Mutating an antibody against a polyketide cyclase

The target is a polyketide cyclase from a Bacteroidota bacterium.

Target sequence: MKKDINQKWFFDHTPDKVWDYLTDPKLIAEWLMESDFQPVVGHEFKFTGSGDNCIYDGIAYCKVLDVDPFKHVSYSWRTGPGNGVITVHSVVSWTLTAKDNGTELELSHTGFTDIKDADAHREGWTQLGERFVNRLNEVYQNETTNT

Starting heavy and light variable domains, each numbered sequentially: VH: DVQLQESGPSLVKPSQTLSLTCSVTGDSISSDFWSWIRKFPGNRLEYMGFVSNDGSTYYNPSLKSRISITRDTSKNQYYLDLNSVTTEDTATYYCANGGLEYWGQGTLVTVSA VL: DIVLTQSPATLSVTPGNSVSLSCRASQSVTPYLHWYQQKSHESPRLLIKYISHLESGIPSRFSGSGSGTDFTLSINSVETEDFGMYFCQQSKERPYTFGGGTKLEIK

Backbone model:
Amino acid sequence: MKKDINQKWFFDHTPDKVWDYLTDPKLIAEWLMESDFQPVVGHEFKFTGSGDNCIYDGIAYCKVLDVDPFKHVSYSWRTGPGNGVITVHSVVSWTLTAKDNGTELELSHTGFTDIKDADAHREGWTQLGERFVNRLNEVYQNETTNT
Amino acid sequence: DVQLQESGPSLVKPSQTLSLTCSVTGDSISSDFWSWIRKFPGNRLEYMGFVSNDGSTYYNPSLKSRISITRDTSKNQYYLDLNSVTTEDTATYYCANGGLEYWGQGTLVTVSA
Amino acid sequence: DIVLTQSPATLSVTPGNSVSLSCRASQSVTPYLHWYQQKSHESPRLLIKYISHLESGIPSRFSGSGSGTDFTLSINSVETEDFGMYFCQQSKERPYTFGGGTKLEIK
Repeated sequence: MKKDINQKWFFDHTPDKVWDYLTDPKLIAEWLMESDFQPVVGHEFKFTGSGDNCIYDGIAYCKVLDVDPFKHVSYSWRTGPGNGVITVHSVVSWTLTAKDNGTELELSHTGFTDIKDADAHREGWTQLGERFVNRLNEVYQNETTNT
Repeated sequence: DVQLQESGPSLVKPSQTLSLTCSVTGDSISSDFWSWIRKFPGNRLEYMGFVSNDGSTYYNPSLKSRISITRDTSKNQYYLDLNSVTTEDTATYYCANGGLEYWGQGTLVTVSA
Repeated sequence: DIVLTQSPATLSVTPGNSVSLSCRASQSVTPYLHWYQQKSHESPRLLIKYISHLESGIPSRFSGSGSGTDFTLSINSVETEDFGMYFCQQSKERPYTFGGGTKLEIK
């Protein structure tokens, strides 16, 4: 089992639409988690979810590392059992590539030292990716259908 | 506290490869993006490129295929190689993180016959 | 490449007076415009990121403003330690580019 997570998703939507769902906290919350994200390098923020896990307290502590508008955004992803304790240090990176009539989105989540932590996140990203694609399909079906 | 320190030769002959090392302390190089910047005589700054947290790279097109930025995570170091140098590559070379928040002290490299 | 033009090239000021340094971009860079100070024999030091966000540890006499293509770094009541070079930098598009600098010197 690899400790690095690399996943690709394909959207029949433009990079600017996919970008909005990576960088607008209201849109991020529709598929991922509540956050105070801003696309500002050095900005510290949190993802907060509903989860009861003795290893994870449902909070990811993040710092924005890179922003290339409509092409790339990355941030640190630090998690732990709670009470301010951090035991997992990782980085999430999103890369957008225009493809024909849509967007290829690549997730890279790296820095795990324990494969059990990597496997738990990999499983979560697989499910979240399905939610993300379904959410965008639902939104843009209503906007693109001939009525 | 994040600290960066450049090291390498101060004199390089034309047509050779300029090779520099940046040593990083206080953070893992797998936790950020890491850049090279140079300052020419006359105070002109040029962004050269970066290596990311996962080893992917970006290079300024002005340097074309002459530039290579690599890393060694076990040493917590990253490197600049600039091929086929000329006297116009004489500059002070800086390492910095991706957000250009933390800078090394810089190292002057002179390209001279 | 996005060209950043700084003016004036040199600015002479008596300590205690206030100054404004200009940076003009060849196309809109809002909000991806940052300011650095470089004193003699030192590395660049980040002062302000994203037009107006003052970095931790930077004195409040420094401020930034502007939008679109026109940006200003202001120093209220210049102190002797403020003399040196000032550069603007854009991160809107790669390659990132710097302005040519303004030298702030004692009058």

Every structure and every effect on binding described here comes from computation, not measurement.

Relative to the starting design, heavy G99A with light Y32N makes a far poorer predicted binder. Heavy Gly99, in CDR-H3, only grazes the target's Val41, while light Tyr32, in CDR-L1, packs against its loop residue Pro69. The variant has no reliable pose. The added methyl may crowd the interface, or asparagine may be a poor substitute for a ring against proline, but the paired mutations cannot be separated.

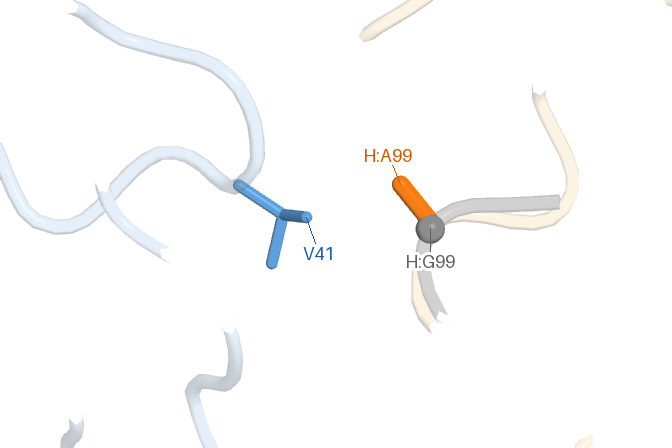
Heavy G99A near Val41, overlaid on the earlier pose, with the old side chain gray, the new one orange and target residues blue. The close-ups each come from a single predicted structure, whose polar contacts are dashed; the text counts only contacts that most of the models share.

Predicted binding strength for heavy D32W is far lower than for the current lead, still the starting design. Heavy Asp32, in CDR-H1, rests against Leu65 on a target strand. With tryptophan there, no dependable pose emerges. A neighboring leucine might seem to invite a hydrophobic partner, but the indole is plausibly too large.

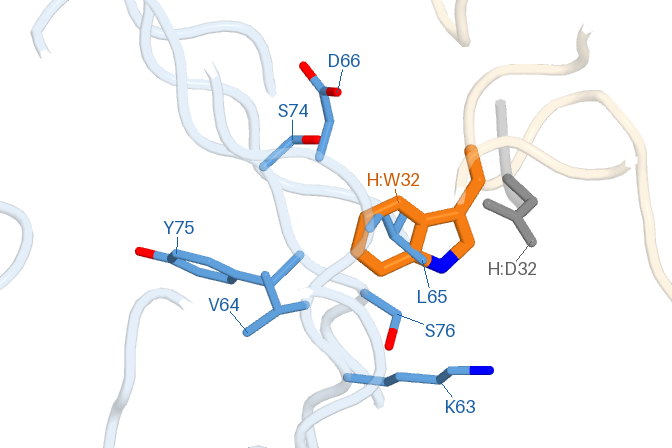
Heavy D32W overlaid on the earlier pose, near target Lys63, Leu65 and Asp66.

Heavy Y102W with light R94I is expected to render the antibody much less sticky toward the target. Heavy Tyr102, in CDR-H3, merely brushes the target's Lys63. Light Arg94, in CDR-L3, forms salt bridges with its Asp66 and Asp68 and also packs on Asp68. The variant cannot be placed with confidence. Isoleucine offers these carboxylates no counter-charge, a likely cost, although the tryptophan may contribute.

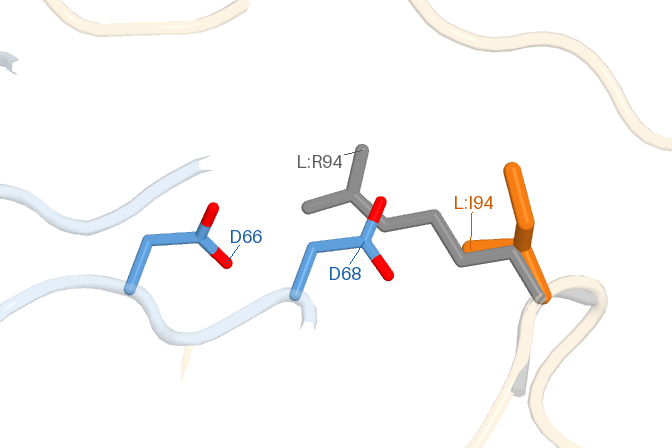
Light R94I overlaid on the earlier pose, beside target Asp66 and Asp68.

The modelled interaction for heavy D32S with heavy G99H loses a great deal of strength against the current lead. Serine shortens and neutralizes the side chain beside the target's Leu65, and histidine puts a ring where glycine just reaches Val41. No trustworthy pose results. Both variants that enlarge heavy Gly99 fare badly, which suggests limited room, but each carries another mutation.

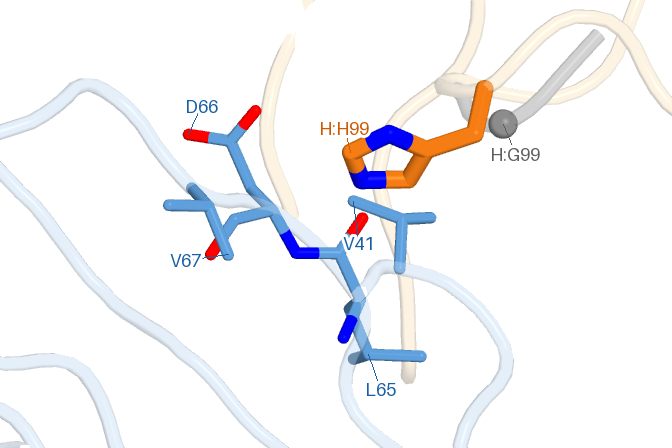
Heavy G99H overlaid on the earlier pose, near target Val41, Leu65, Asp66 and Val67.

For light Y32G with light R94S, predicted affinity falls steeply. These mutations remove the ring that meets the target's Pro69 and the charge that pairs with Asp66 and Asp68. The pose becomes uncertain, and either loss could be responsible.

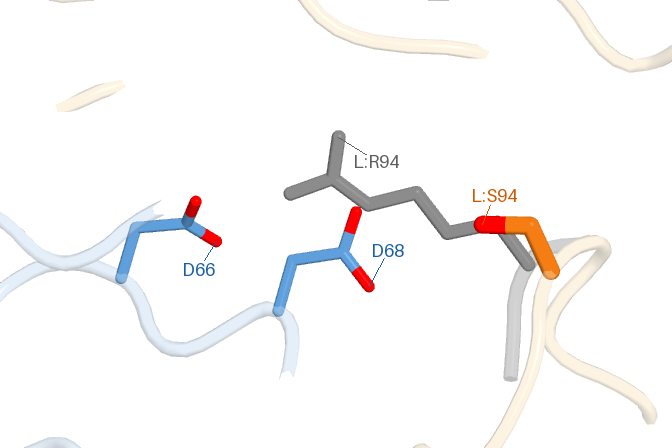
Light R94S overlaid on the earlier pose, beside target Asp66 and Asp68.

Compared with the current lead, light Y50P makes a poorer predicted binder. Light Tyr50, in CDR-L2, packs against the target's Val40 and hydrogen-bonds to the backbone of Val41. Proline keeps the packing but cannot donate a hydrogen bond. Light Tyr32 gains contact with Val67, apparently too little to offset the missing bond or any strain that proline introduces.

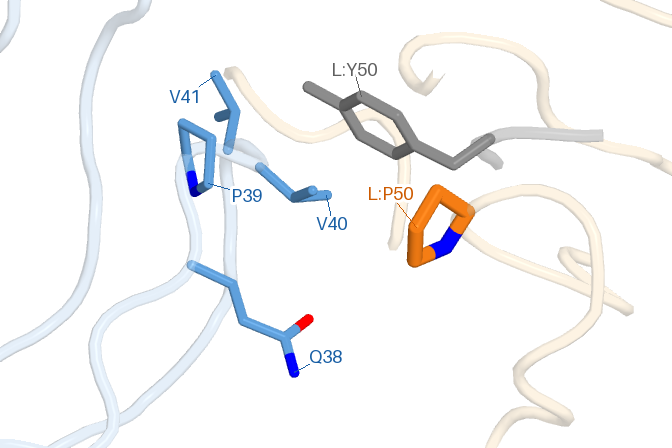
Light Y50P beside target Gln38, Pro39, Val40 and Val41.

Binding for heavy G98H is computed to be stronger than for the current lead. Heavy Gly98, in CDR-H3, has no consistent contact with the target. Histidine packs against Asp66 and hydrogen-bonds to it. An imidazole can supply both a flat surface and a donor for a carboxylate, which probably explains the gain. This variant becomes the current lead.

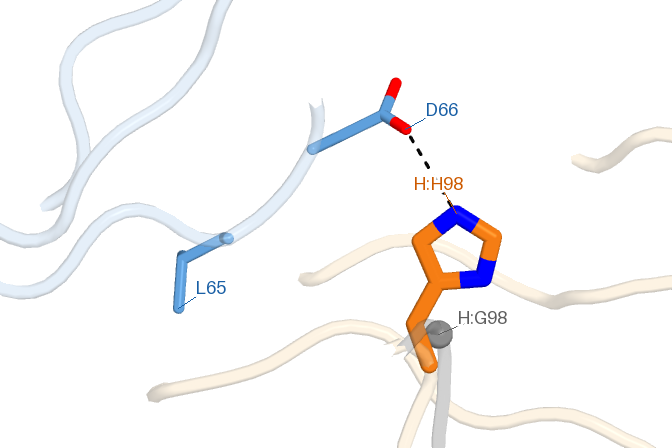
Heavy G98H beside target Leu65 and Asp66.

Heavy N53T with light K92M renders the antibody stickier in the prediction. In the current lead, heavy Asn53, in CDR-H2, packs on the target's Val91 and hydrogen-bonds to Thr110, whereas threonine only skims Leu65 and Val91. Light Lys92, in CDR-L3, hardly reaches Asp68 and Pro69, whereas methionine packs against Pro69 and Phe70. Elsewhere, light Tyr32 picks up Val67, and heavy Glu101 loses its salt bridge to Lys63.

A flexible, nonpolar side chain suits a proline and phenylalanine surface, but this variant does not isolate the methionine's contribution. Both mutations are carried forward.

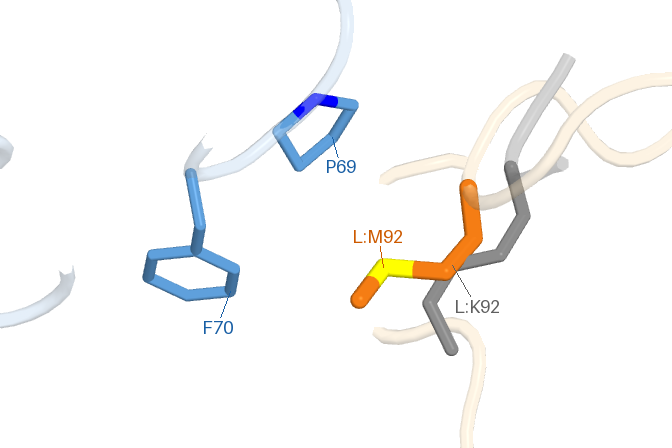
Light K92M beside target Pro69 and Phe70.

The predicted interaction for light Y32K loses much of the current lead's strength. Light Tyr32 now lies against the target's Val67 and Pro69, and with lysine in its place there is no reliable pose. This mutation stands alone, so the position clearly matters to the prediction. A broad ring presumably covers these nonpolar residues better than a slender, charged chain.

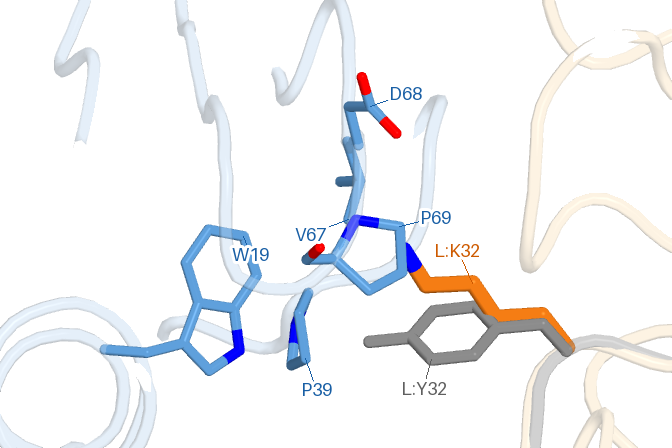
Light Y32K overlaid on the earlier pose, near target Trp19, Pro39, Val67 and Pro69.

For heavy S31I, expected affinity falls relative to the current lead. Heavy Ser31, in CDR-H1, lightly touches the target's Lys63 and Leu65. Isoleucine only grazes Leu65, so its extra hydrophobic bulk finds little to cover. Light Met92 also loses its packing on Phe70, which may reflect a small shift across the interface.

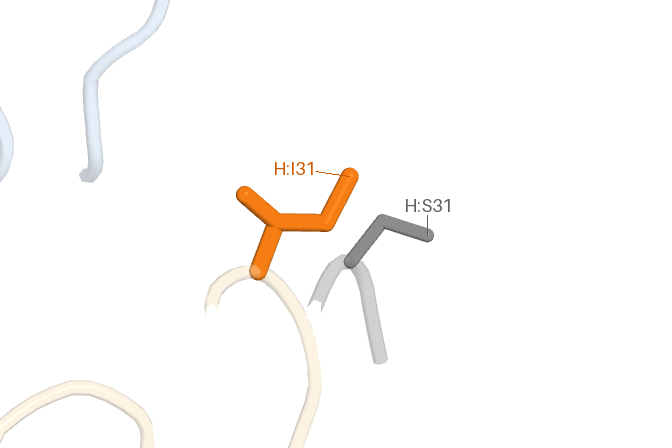
Heavy S31I, with no target residue close enough to be drawn.

Relative to the current lead, light Y50S with light H53M makes a better predicted binder. Serine gives up the tyrosine's hydrogen bond to the target's Val41 backbone and keeps only faint contact with Val40. Also in CDR-L2, methionine packs against Gln38, where light His53 had no stable contact. Meanwhile, the framework residue light Lys49 hydrogen-bonds to the Val41 backbone, and heavy His98 gains packing on Val41.

The smaller serine may let these neighbors approach. With proline at light position 50 the backbone bond goes unreplaced, while here another residue supplies it. Neither mutation can claim the gain alone, and both enter the current lead.

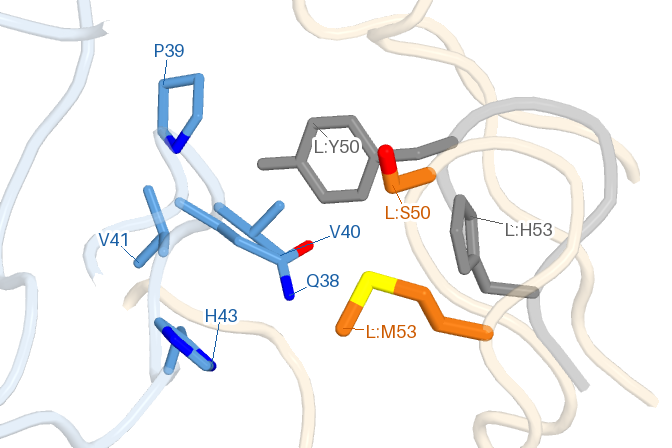
Light Y50S and light H53M beside target Gln38, Val40, Val41 and His43.

Predicted binding strength for heavy N97D is about level with the current lead. Neither asparagine nor aspartate at this CDR-H3 position holds a steady contact with the target, so the new charge seems to find no partner. The lead keeps heavy Asn97.

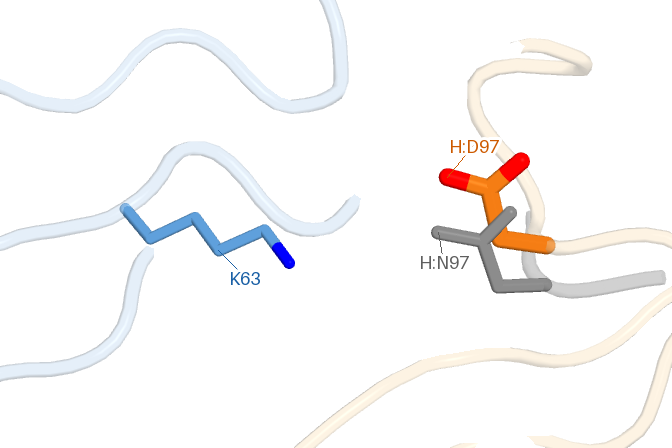
Heavy N97D near target Lys63.

Light Y32W with light S50K is predicted to leave the antibody far less sticky, and it docks differently. Light residue 32 leaves the target's Val67 and Pro69 to pack against Lys17, Asp20, Tyr21 and Leu27. Light residue 50 trades its faint contact with Val40 for a salt bridge to Asp20. These contacts look reasonable, but they belong to a less favored pose. The larger side chains may not fit the original one.

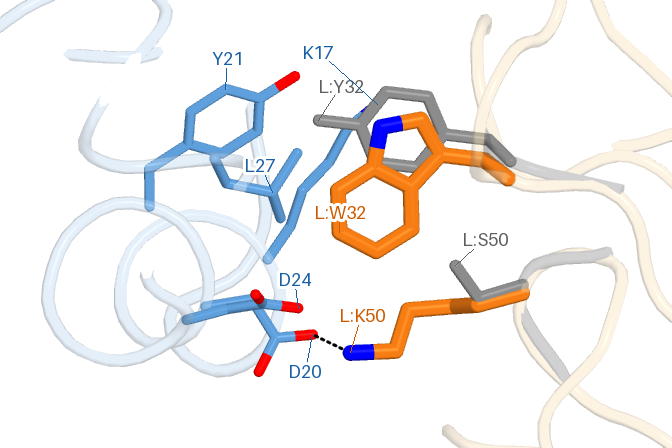
Light Y32W and light S50K near target Lys17, Asp20, Tyr21 and Leu27, with the earlier binder overlaid on the variant's pose.

The computed interaction for heavy T53R with light R94I weakens greatly against the current lead. Arginine brings length and charge to a position that skims the target's nonpolar Leu65 and Val91, and isoleucine again removes the salt bridges to Asp66 and Asp68. The pose is unresolved. Every variant lacking light Arg94 fares very poorly, which points to its importance, although none changes it alone.

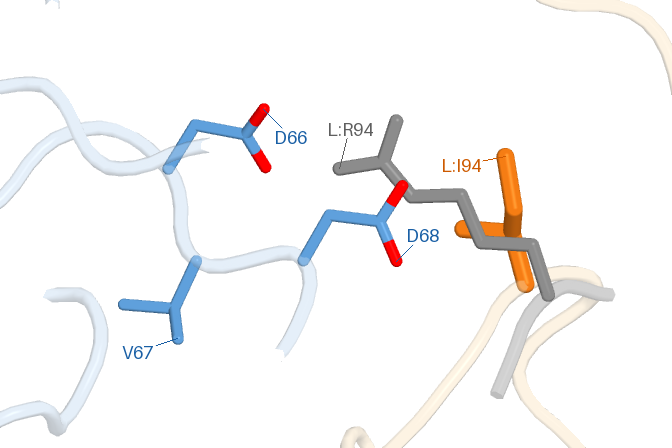
Light R94I overlaid on the earlier pose, near target Asp66, Val67 and Asp68.

For heavy F33I with light S50R, modelled affinity drops sharply and the pose changes. Heavy Phe33, in CDR-H1, packs on the target's Leu65 and Asp66, but the isoleucine ends up against Thr14. Light residue 50 leaves Val40, and its arginine forms salt bridges with Asp20 and Asp24. As with lysine, a long cation here accompanies a move toward Asp20, though losing the phenyl ring may also loosen the original pose.

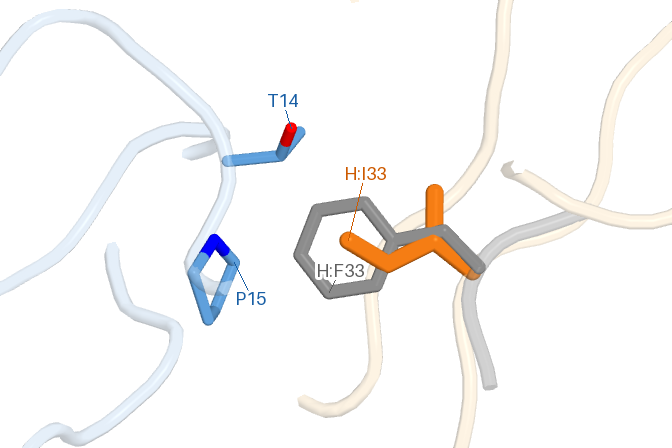
Heavy F33I near target Thr14 and Pro15, with the earlier binder overlaid on the variant's pose.

Against the current lead, light M92V makes a poorer predicted binder. Methionine spans the target's Pro69 and Phe70, while valine keeps only Pro69. Both side chains are nonpolar, so the difference is probably one of reach.

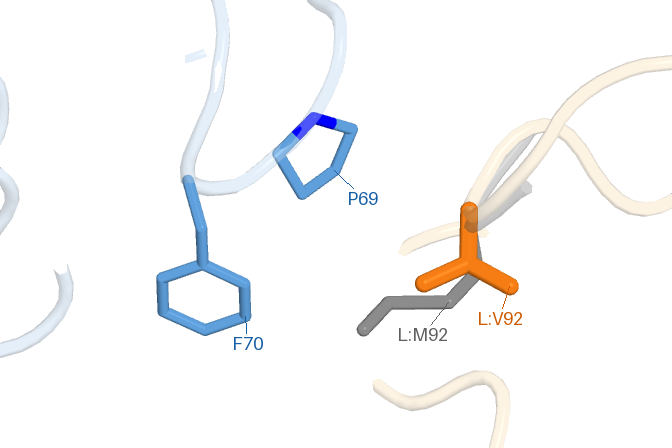
Light M92V beside target Pro69 and Phe70.

The best design overall carries heavy N53T and G98H with light Y50S, H53M and K92M. It is predicted to bind far better than the starting design, through a confidently modelled interface.

Final sequences: VH: DVQLQESGPSLVKPSQTLSLTCSVTGDSISSDFWSWIRKFPGNRLEYMGFVSTDGSTYYNPSLKSRISITRDTSKNQYYLDLNSVTTEDTATYYCANHGLEYWGQGTLVTVSA VL: DIVLTQSPATLSVTPGNSVSLSCRASQSVTPYLHWYQQKSHESPRLLIKSISMLESGIPSRFSGSGSGTDFTLSINSVETEDFGMYFCQQSMERPYTFGGGTKLEIK

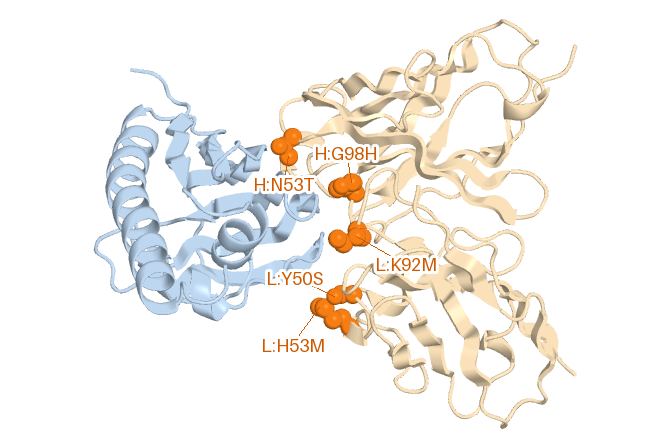
The whole final complex, with the target pale blue, the binder pale orange and side chains that differ from the start as orange spheres.

The predictions favor a binder that follows the target from Lys63 to Phe70 with matching chemistry. The acidic Asp66 and Asp68 suit a cation and a hydrogen-bond donor, supplied by light Arg94 and heavy His98. Lys63 suits an acid, and pairs with heavy Asp32 in the final design. The nonpolar residues suit rings and flexible hydrophobic chains: heavy Phe33 on Leu65, light Tyr32 on Val67 and Pro69, and light Met92 reaching across Pro69 to Phe70.

At the target's Gln38 to Val41 loop, the predictions favor close packing and a donor for the Val41 backbone. Light Lys49 provides that donor and packs on Val40, light Met53 meets Gln38, and heavy His98 covers Val41, while a small serine occupies light position 50.

The predictions disfavor bulky hydrophobic residues at heavy positions 31 and 32, lysine at light 32, proline at light 50 and a short side chain at light 92. On the weaker evidence of paired mutations, they also argue against replacing light Arg94 or heavy Phe33, enlarging heavy Gly99, or placing a long cation at light 50.